# Substitutions in a nanobody against a Pedobacter discoidin domain

The surface covered by this nanobody was a patch of β-strands and adjoining loops on a discoidin domain-containing protein from Pedobacter. Lysine, glutamate and arginine side chains lay there beside small residues such as glycine, alanine and serine.

Target sequence: MALYASPFSANNLAKGAKIKASNIRGKNFSVNNILDNNKETYWATTDNIHTAGLEIDLGTAKTFDIISLQEYIPLGQRIEEFNVEVFENNAWKKVYSGESIGAKSLIMLDKPLTAQKLRLNITKSPVCITLSEFGVYKKSL

Starting nanobody: QVQLVESGGALVQPGGSLRLSCAASGFTIRNTFIRWYRQAPGKEREWVAGMDADGDDTSYEDSVKGRFTISRDDARNTVYLQMNSLKPEDTAVYYCNVFYNRDYWGQGTQVTVSS

Backbone model:
């Protein structure tokens, strides 16, 4: 029984990815917290770091057209500028720029992308950065 | 404020070696992603070598594997590229790149491999 058609697969193609960040507040705020499908865990920077980058290695090239992001909202929405890049043809290519993430941001790409490596660049925030979830998906339709 | 200055580029014969340096100022290179790129005349800038933020994982473009070695000296705030067994096709301007909140680039240093 399918009362609803999902607009995308439930399978997060970033599951199991290796993620490294330019700053991590401490062991309890690891980058792996953005892949555990748990809103109560999050990656965070130290208090004085208001810009940071994540490099995400999917292990193999994956094809996706949806990027999902969430901040850790109990500490307040704070991201004011970000972009997403993919590694393609021996260079980083920007594929999306945004001004907020908030409780959840679903980025619908015009065309599917095939990439193994991504960057998430947080370029403006008045306070330290938090993220609770990251995912990449392929549309069901 | 953030500045990357490459040095060590030179004219060298095929089979020779060079060590490129990239001195960083305005930030510390500790916990940053470090890359070397190069741009040959008429071509796009392309990635050559990289070191992840934790300093443990290095990677290389296929044509330079076994010949080039990226390294870092956190005490001197400097990144290096040791280039051995140089070939004419390695001729390019070499750029140091650091990523931690966005990409930062040096001005480049010219490497010419010619007999």
């Amino acid at each position: 029984m399918a009362l609803y058609a999902s607009p995308f697969s439930a399978n997060n193609l970033a599951k199991g990815a290796k993620i490294k960040a330019s700053n991590i507040r401490g062991k309890n705020f690891s980058v792996n917290n953005i892949l555990d499908n748990n809103k109560e865990t999050y990656w965070a920077t130290t208090d004085n770091i208001h810009t940071a980058g994540l490099e995400i290695d999917l292990g193999t090239a994956k094809t996706f057209d949806i990027i999902s992001l969430q901040e850790y909202i109990p500490l307040g929405q704070r991201i004011e500028e970000f972009n997403v890049e993919v590694f393609e043809n021996n260079a980083w290519k920007k594929v999306y720029s945004g001004e907020s993430i908030g409780a959840k941001s679903l980025i619908m790409l015009d065309k599917p992308l095939t990439a193994q490596k991504l960057r998430l660049n947080i370029t403006k925030s008045p306070v330290c950065i938090t993220l609770s979830e990251f995912g990449v998906y392929k549309k069901s339709l | 404020q953030v500045q990357l200055v490459e040095s060590g580029g030179a004219l060298v014969q095929p089979g020779g070696s060079l060590r490129l340096s990239c001195a960083a100022s305005g930030f510390t290179i500790r916990n940053t992603f470090i890359r070397w790129y190069r741009q040959a005349p008429g071509k796009e800038r392309e990635w050559v070598a990289g070191m992840d933020a934790d300093g443990d994982d290095t990677s290389y473009e296929d044509s330079v594997k076994g010949r080039f070695t990226i390294s870092r000296d956190d005490a001197r705030n400097t990144v290096y590229l040791q280039m051995n067994s140089l070939k004419p096709e390695d001729t390019a301007v070499y750029y140091c790149n650091v990523f931690y909140n966005r990409d930062y680039w040096g001005q480049g240093t010219q490497v010419t491999v010619s007999s």

All structures and effects on binding described here were computed, not measured. Each design made one substitution in the working design, the best sequence up to that point. Numbering runs sequentially along each chain, without an antibody scheme.

## Alanine 53 to tyrosine

Changing alanine 53 to tyrosine in CDR2 was expected to reduce affinity sharply. Ala53 had only grazed the target's Ala21, and the variant could not be placed reliably. The ring may have been too large for the space.

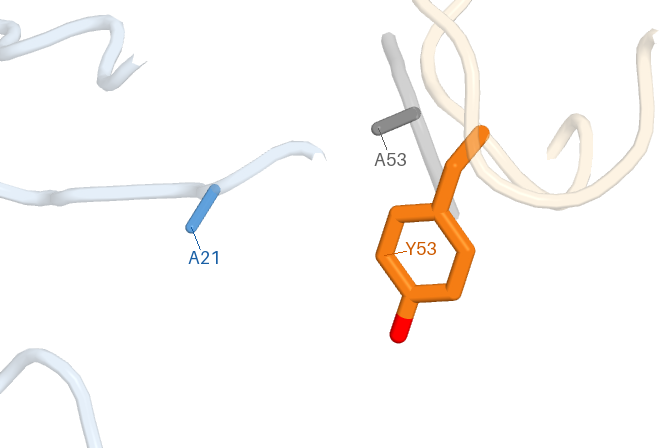
Alanine 53 to tyrosine near target Ala21, with the old side chain gray, the new one orange and target residues blue. Here and below, any dashes link polar atoms that lie close in one sampled model; the discussion ignores those that don't recur across predictions.

## Asparagine 101 to threonine

In CDR3, asparagine 101 to threonine was expected to reduce affinity. Asn101 had hydrogen-bonded to target Thr51 and rested against Thr51 and Ala52. The new binding geometry was uncertain, but the shorter, branched threonine may have lacked the amide's reach.

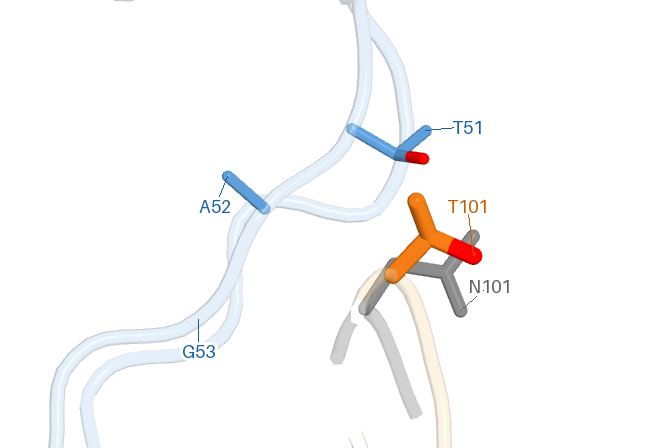
Asparagine 101 to threonine, with target Thr51, Ala52 and Gly53.

## Aspartate 103 to asparagine

Aspartate 103 to asparagine, also in CDR3, was expected to reduce affinity greatly. Asp103 had formed a salt bridge with target Arg119, despite lying near the target's Glu85. Asparagine kept the shape but yielded no dependable complex, suggesting that the charge mattered.

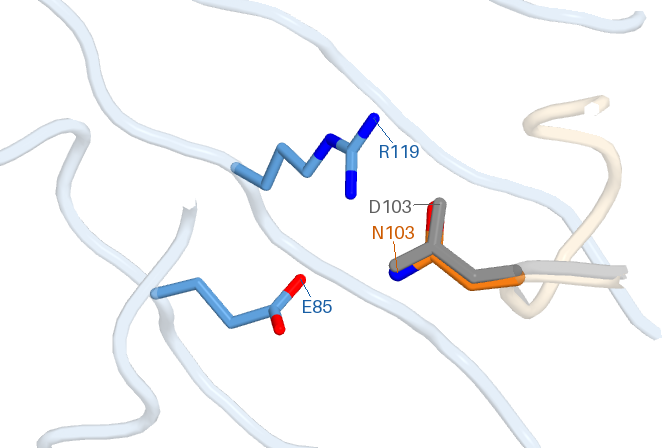
Aspartate 103 to asparagine, with target Glu85 and Arg119.

## Asparagine 101 to glycine

A large reduction in affinity was predicted for asparagine 101 to glycine. This removed the side chain that had met target Thr51 and Ala52, and no clear binding mode emerged. Glycine may also have loosened CDR3.

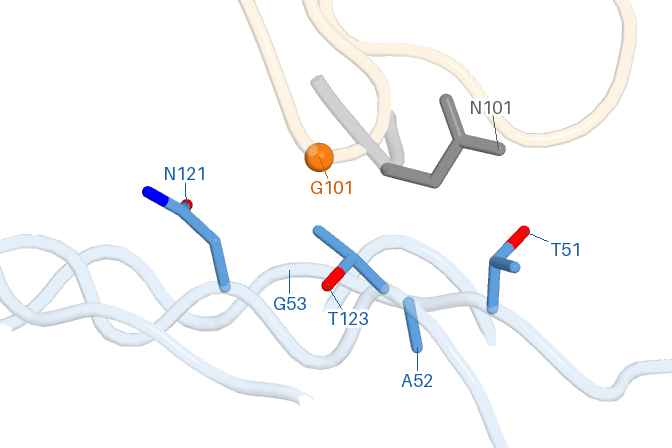
Asparagine 101 to glycine, with target Thr51, Ala52, Asn121 and Thr123.

## Arginine 35 to phenylalanine

The CDR1 substitution arginine 35 to phenylalanine was expected to reduce affinity steeply. Arg35 had paired with target Glu55 while sitting near target Arg119. The variant's placement was unresolved, but the salt bridge was probably worth more than any relief from repulsion between the arginines.

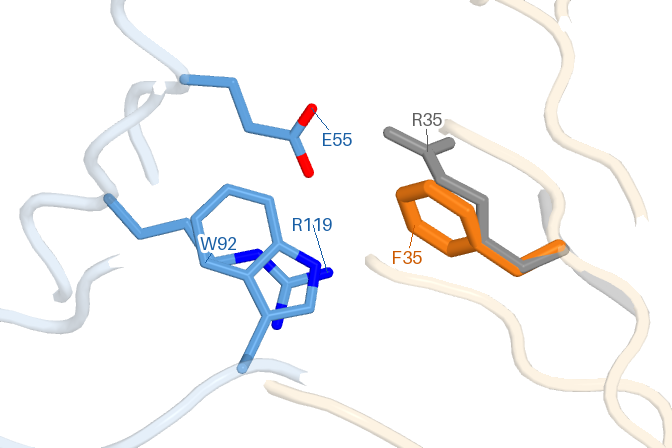
Arginine 35 to phenylalanine, with target Glu55, Trp92 and Arg119.

## Tyrosine 100 to glycine

Predicted affinity fell a long way with tyrosine 100 to glycine in CDR3. Tyr100 had used its backbone to hydrogen-bond with target Ser22 and Gly53. Glycine could in principle do the same, yet gave no reliable complex. Perhaps a side chain helped hold that backbone in shape.

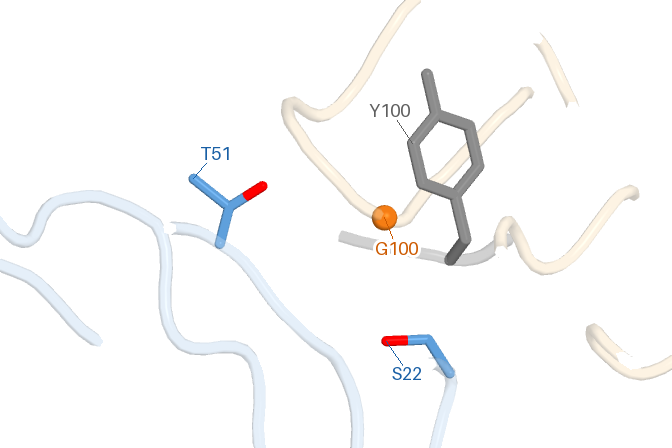
Tyrosine 100 to glycine, with target Ser22 and Thr51.

## Aspartate 103 to lysine

Aspartate 103 to lysine was expected to reduce affinity severely. A positive charge might have suited target Glu85, but it gave up the salt bridge to target Arg119, and the binder's position became uncertain. Together with the asparagine result, this pointed to a need for negative charge.

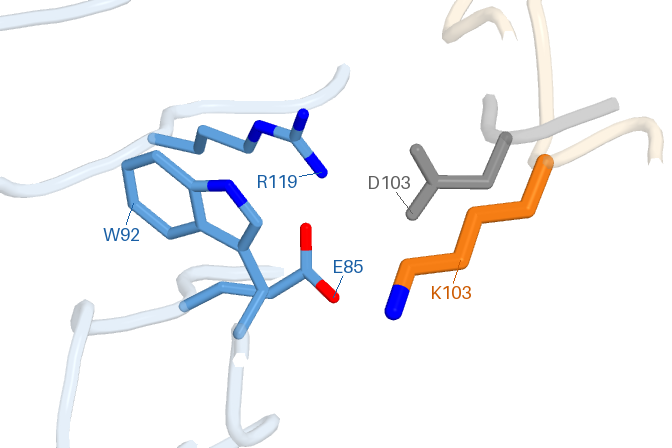
Aspartate 103 to lysine, with target Glu85, Trp92 and Arg119.

## Aspartate 57 to leucine

In CDR2, aspartate 57 to leucine was expected to reduce affinity greatly. Asp57 had been one of three binder aspartates paired with target Lys20. Leucine gave no convincing complex, possibly because it weakened this acidic cluster.

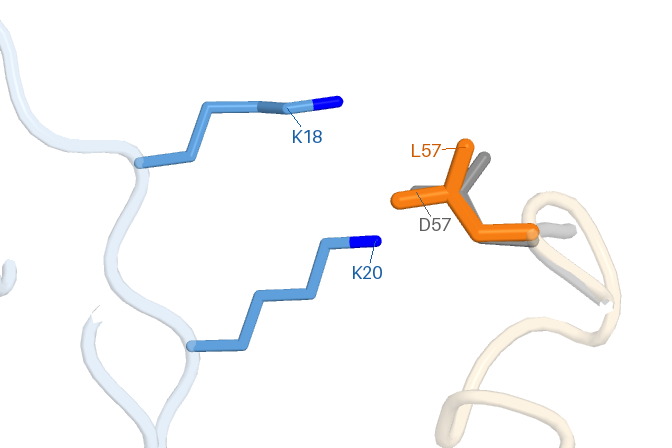
Aspartate 57 to leucine, with target Lys18 and Lys20.

## Aspartate 52 to glutamine

Much weaker binding was predicted for aspartate 52 to glutamine in CDR2. Asp52 had lain against target Lys20 and formed a salt bridge with it. The variant found no trustworthy fit, suggesting that this attraction outweighed repulsion from the nearby target Glu55. The starting sequence remained the working design.

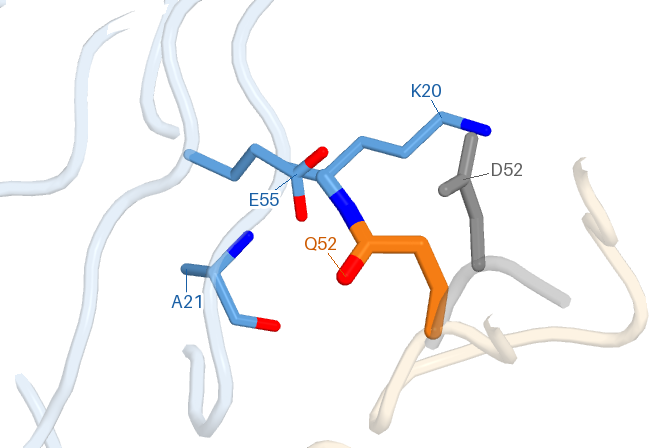
Aspartate 52 to glutamine, with target Lys20, Ala21 and Glu55.

## Phenylalanine 33 to leucine

Phenylalanine 33 to leucine in CDR1 was expected to enhance affinity. Leucine touched the same target residues as the ring had: Lys20, Ala21, Ser22 and Glu55. Elsewhere, binder Asn31 gained a hydrogen bond to target Asn23 and contact with Ile49, while binder Ala53 settled against target Ser22. The framework's Trp47 lost its contacts with target Phe87 and Asn90.

The smaller hydrophobic side chain may have let the nanobody shift and seat its loops more closely. Leu33 entered the working design.

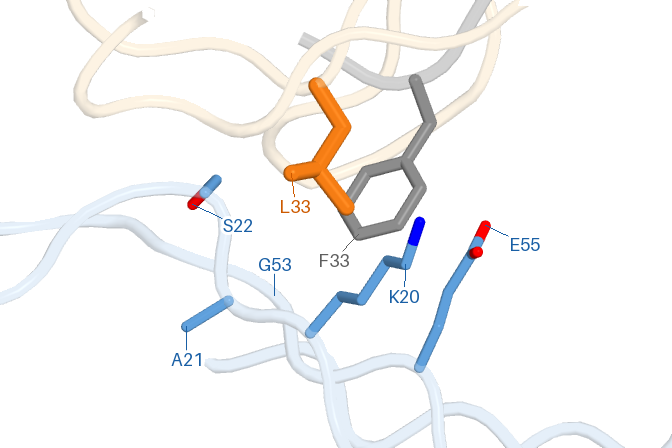
Phenylalanine 33 to leucine, with target Lys20, Ala21, Ser22 and Glu55.

## Alanine 53 to valine

Alanine 53 to valine was expected to leave affinity about the same. Valine leaned on target Ser22 just as alanine did. The site seemed to tolerate a little extra bulk without benefiting, and alanine was retained.

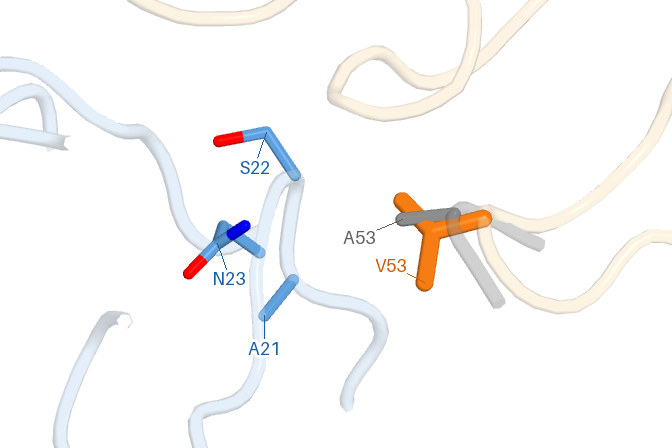
Alanine 53 to valine, with target Ala21, Ser22 and Asn23.

## Phenylalanine 99 to glutamate

In CDR3, phenylalanine 99 to glutamate was expected to reduce affinity sharply. The ring had covered target Gly53, Arg119 and Asn121. Although glutamate might have paired with that arginine, no well-defined complex resulted, probably because the broad packing surface was gone.

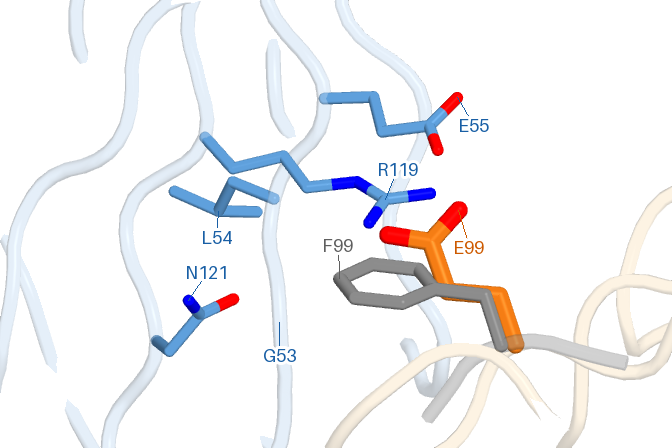
Phenylalanine 99 to glutamate, with target Gly53, Glu55, Arg119 and Asn121.

## Tyrosine 100 to glutamate

Enhanced affinity was predicted for tyrosine 100 to glutamate. The backbone hydrogen bonds to target Ser22 and Gly53 survived, and the new side chain lay against target Thr51, hydrogen-bonding to it and to the backbone of Ala52. Binder Asn101 regained contact with target Ala52, while binder Leu33 lost touch with target Ser22.

The benefit plausibly came from a carboxylate accepting hydrogen bonds that tyrosine had not made. Glu100 was carried forward with Leu33.

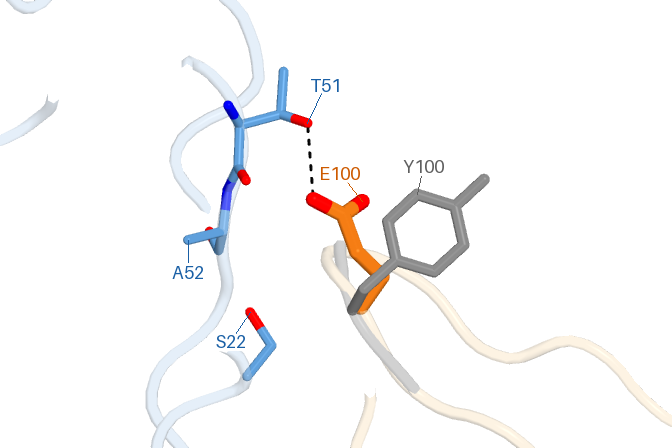
Tyrosine 100 to glutamate, with target Ser22, Thr51 and Ala52.

## Phenylalanine 99 to tyrosine

Phenylalanine 99 to tyrosine was expected to enhance affinity. The ring still covered target Gly53 and Arg119, and its contact with Asn121 became a hydrogen bond, although binder Leu33 drew away from target Ala21. The hydroxyl likely added a polar anchor while preserving the aromatic packing. Tyr99 joined the working design.

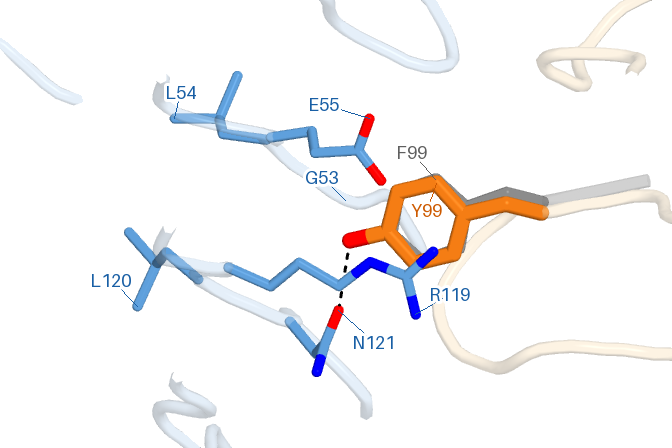
Phenylalanine 99 to tyrosine, with target Gly53, Arg119 and Asn121.

## Leucine 33 to glutamate

Leucine 33 to glutamate was expected to reduce affinity greatly. Leu33 had rested against target Lys20, so an acid might have seemed a good partner, but the variant could not be positioned with confidence. Lost hydrophobic contact or repulsion from target Glu55 could have been responsible.

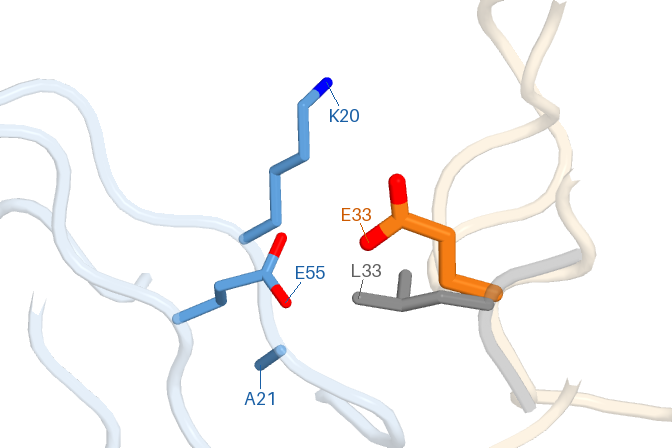
Leucine 33 to glutamate, with target Lys20, Ala21 and Glu55.

## Tyrosine 99 to asparagine

A steep drop in affinity was predicted for tyrosine 99 to asparagine. Tyrosine had spanned target Gly53 and Arg119 and bonded to Asn121, and without it the binding mode was unclear. As with glutamate here, a polar group apparently could not replace the ring.

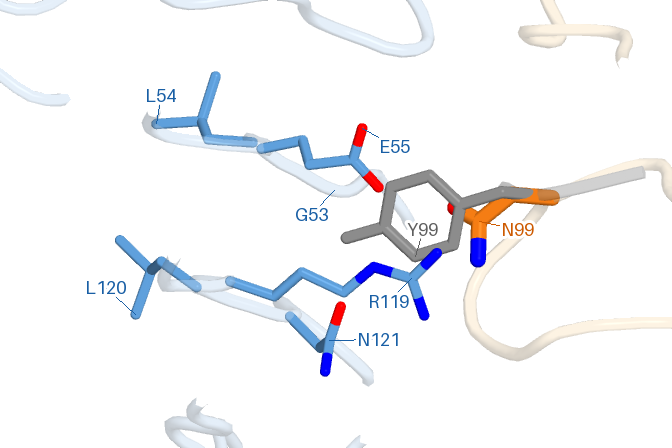
Tyrosine 99 to asparagine, with target Gly53, Arg119 and Asn121.

## The final design

The best design combined phenylalanine 33 to leucine, tyrosine 100 to glutamate and phenylalanine 99 to tyrosine. Together they were expected to enhance affinity greatly over the start, and the interface was modelled with confidence.

Final sequence: QVQLVESGGALVQPGGSLRLSCAASGFTIRNTLIRWYRQAPGKEREWVAGMDADGDDTSYEDSVKGRFTISRDDARNTVYLQMNSLKPEDTAVYYCNVYENRDYWGQGTQVTVSS

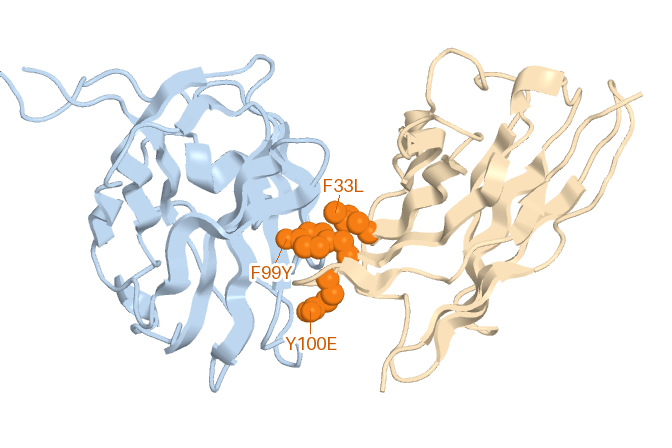
The final complex, with the target pale blue, the binder pale orange and the substituted side chains as orange spheres.

## What this target wants from a binder

The predictions favored a CDR3 with an aromatic ring at position 99, preferably tyrosine reaching target Asn121. Beside it, they preferred glutamate at 100, bonding to target Thr51 and Ala52, and asparagine at 101. In CDR1, the moderately sized, hydrophobic leucine did best at position 33.

They also favored keeping three charge pairs: binder Arg35 with target Glu55, binder Asp52 with target Lys20, and binder Asp103 with target Arg119. Binder Asp57 appeared important early on, although its salt bridge was absent from the final model.

The changes to avoid, by these predictions, were removing or reversing those binder charges, placing glycine at 100 or 101, dropping the ring at 99, and introducing an acid at 33 or a bulky ring at 53.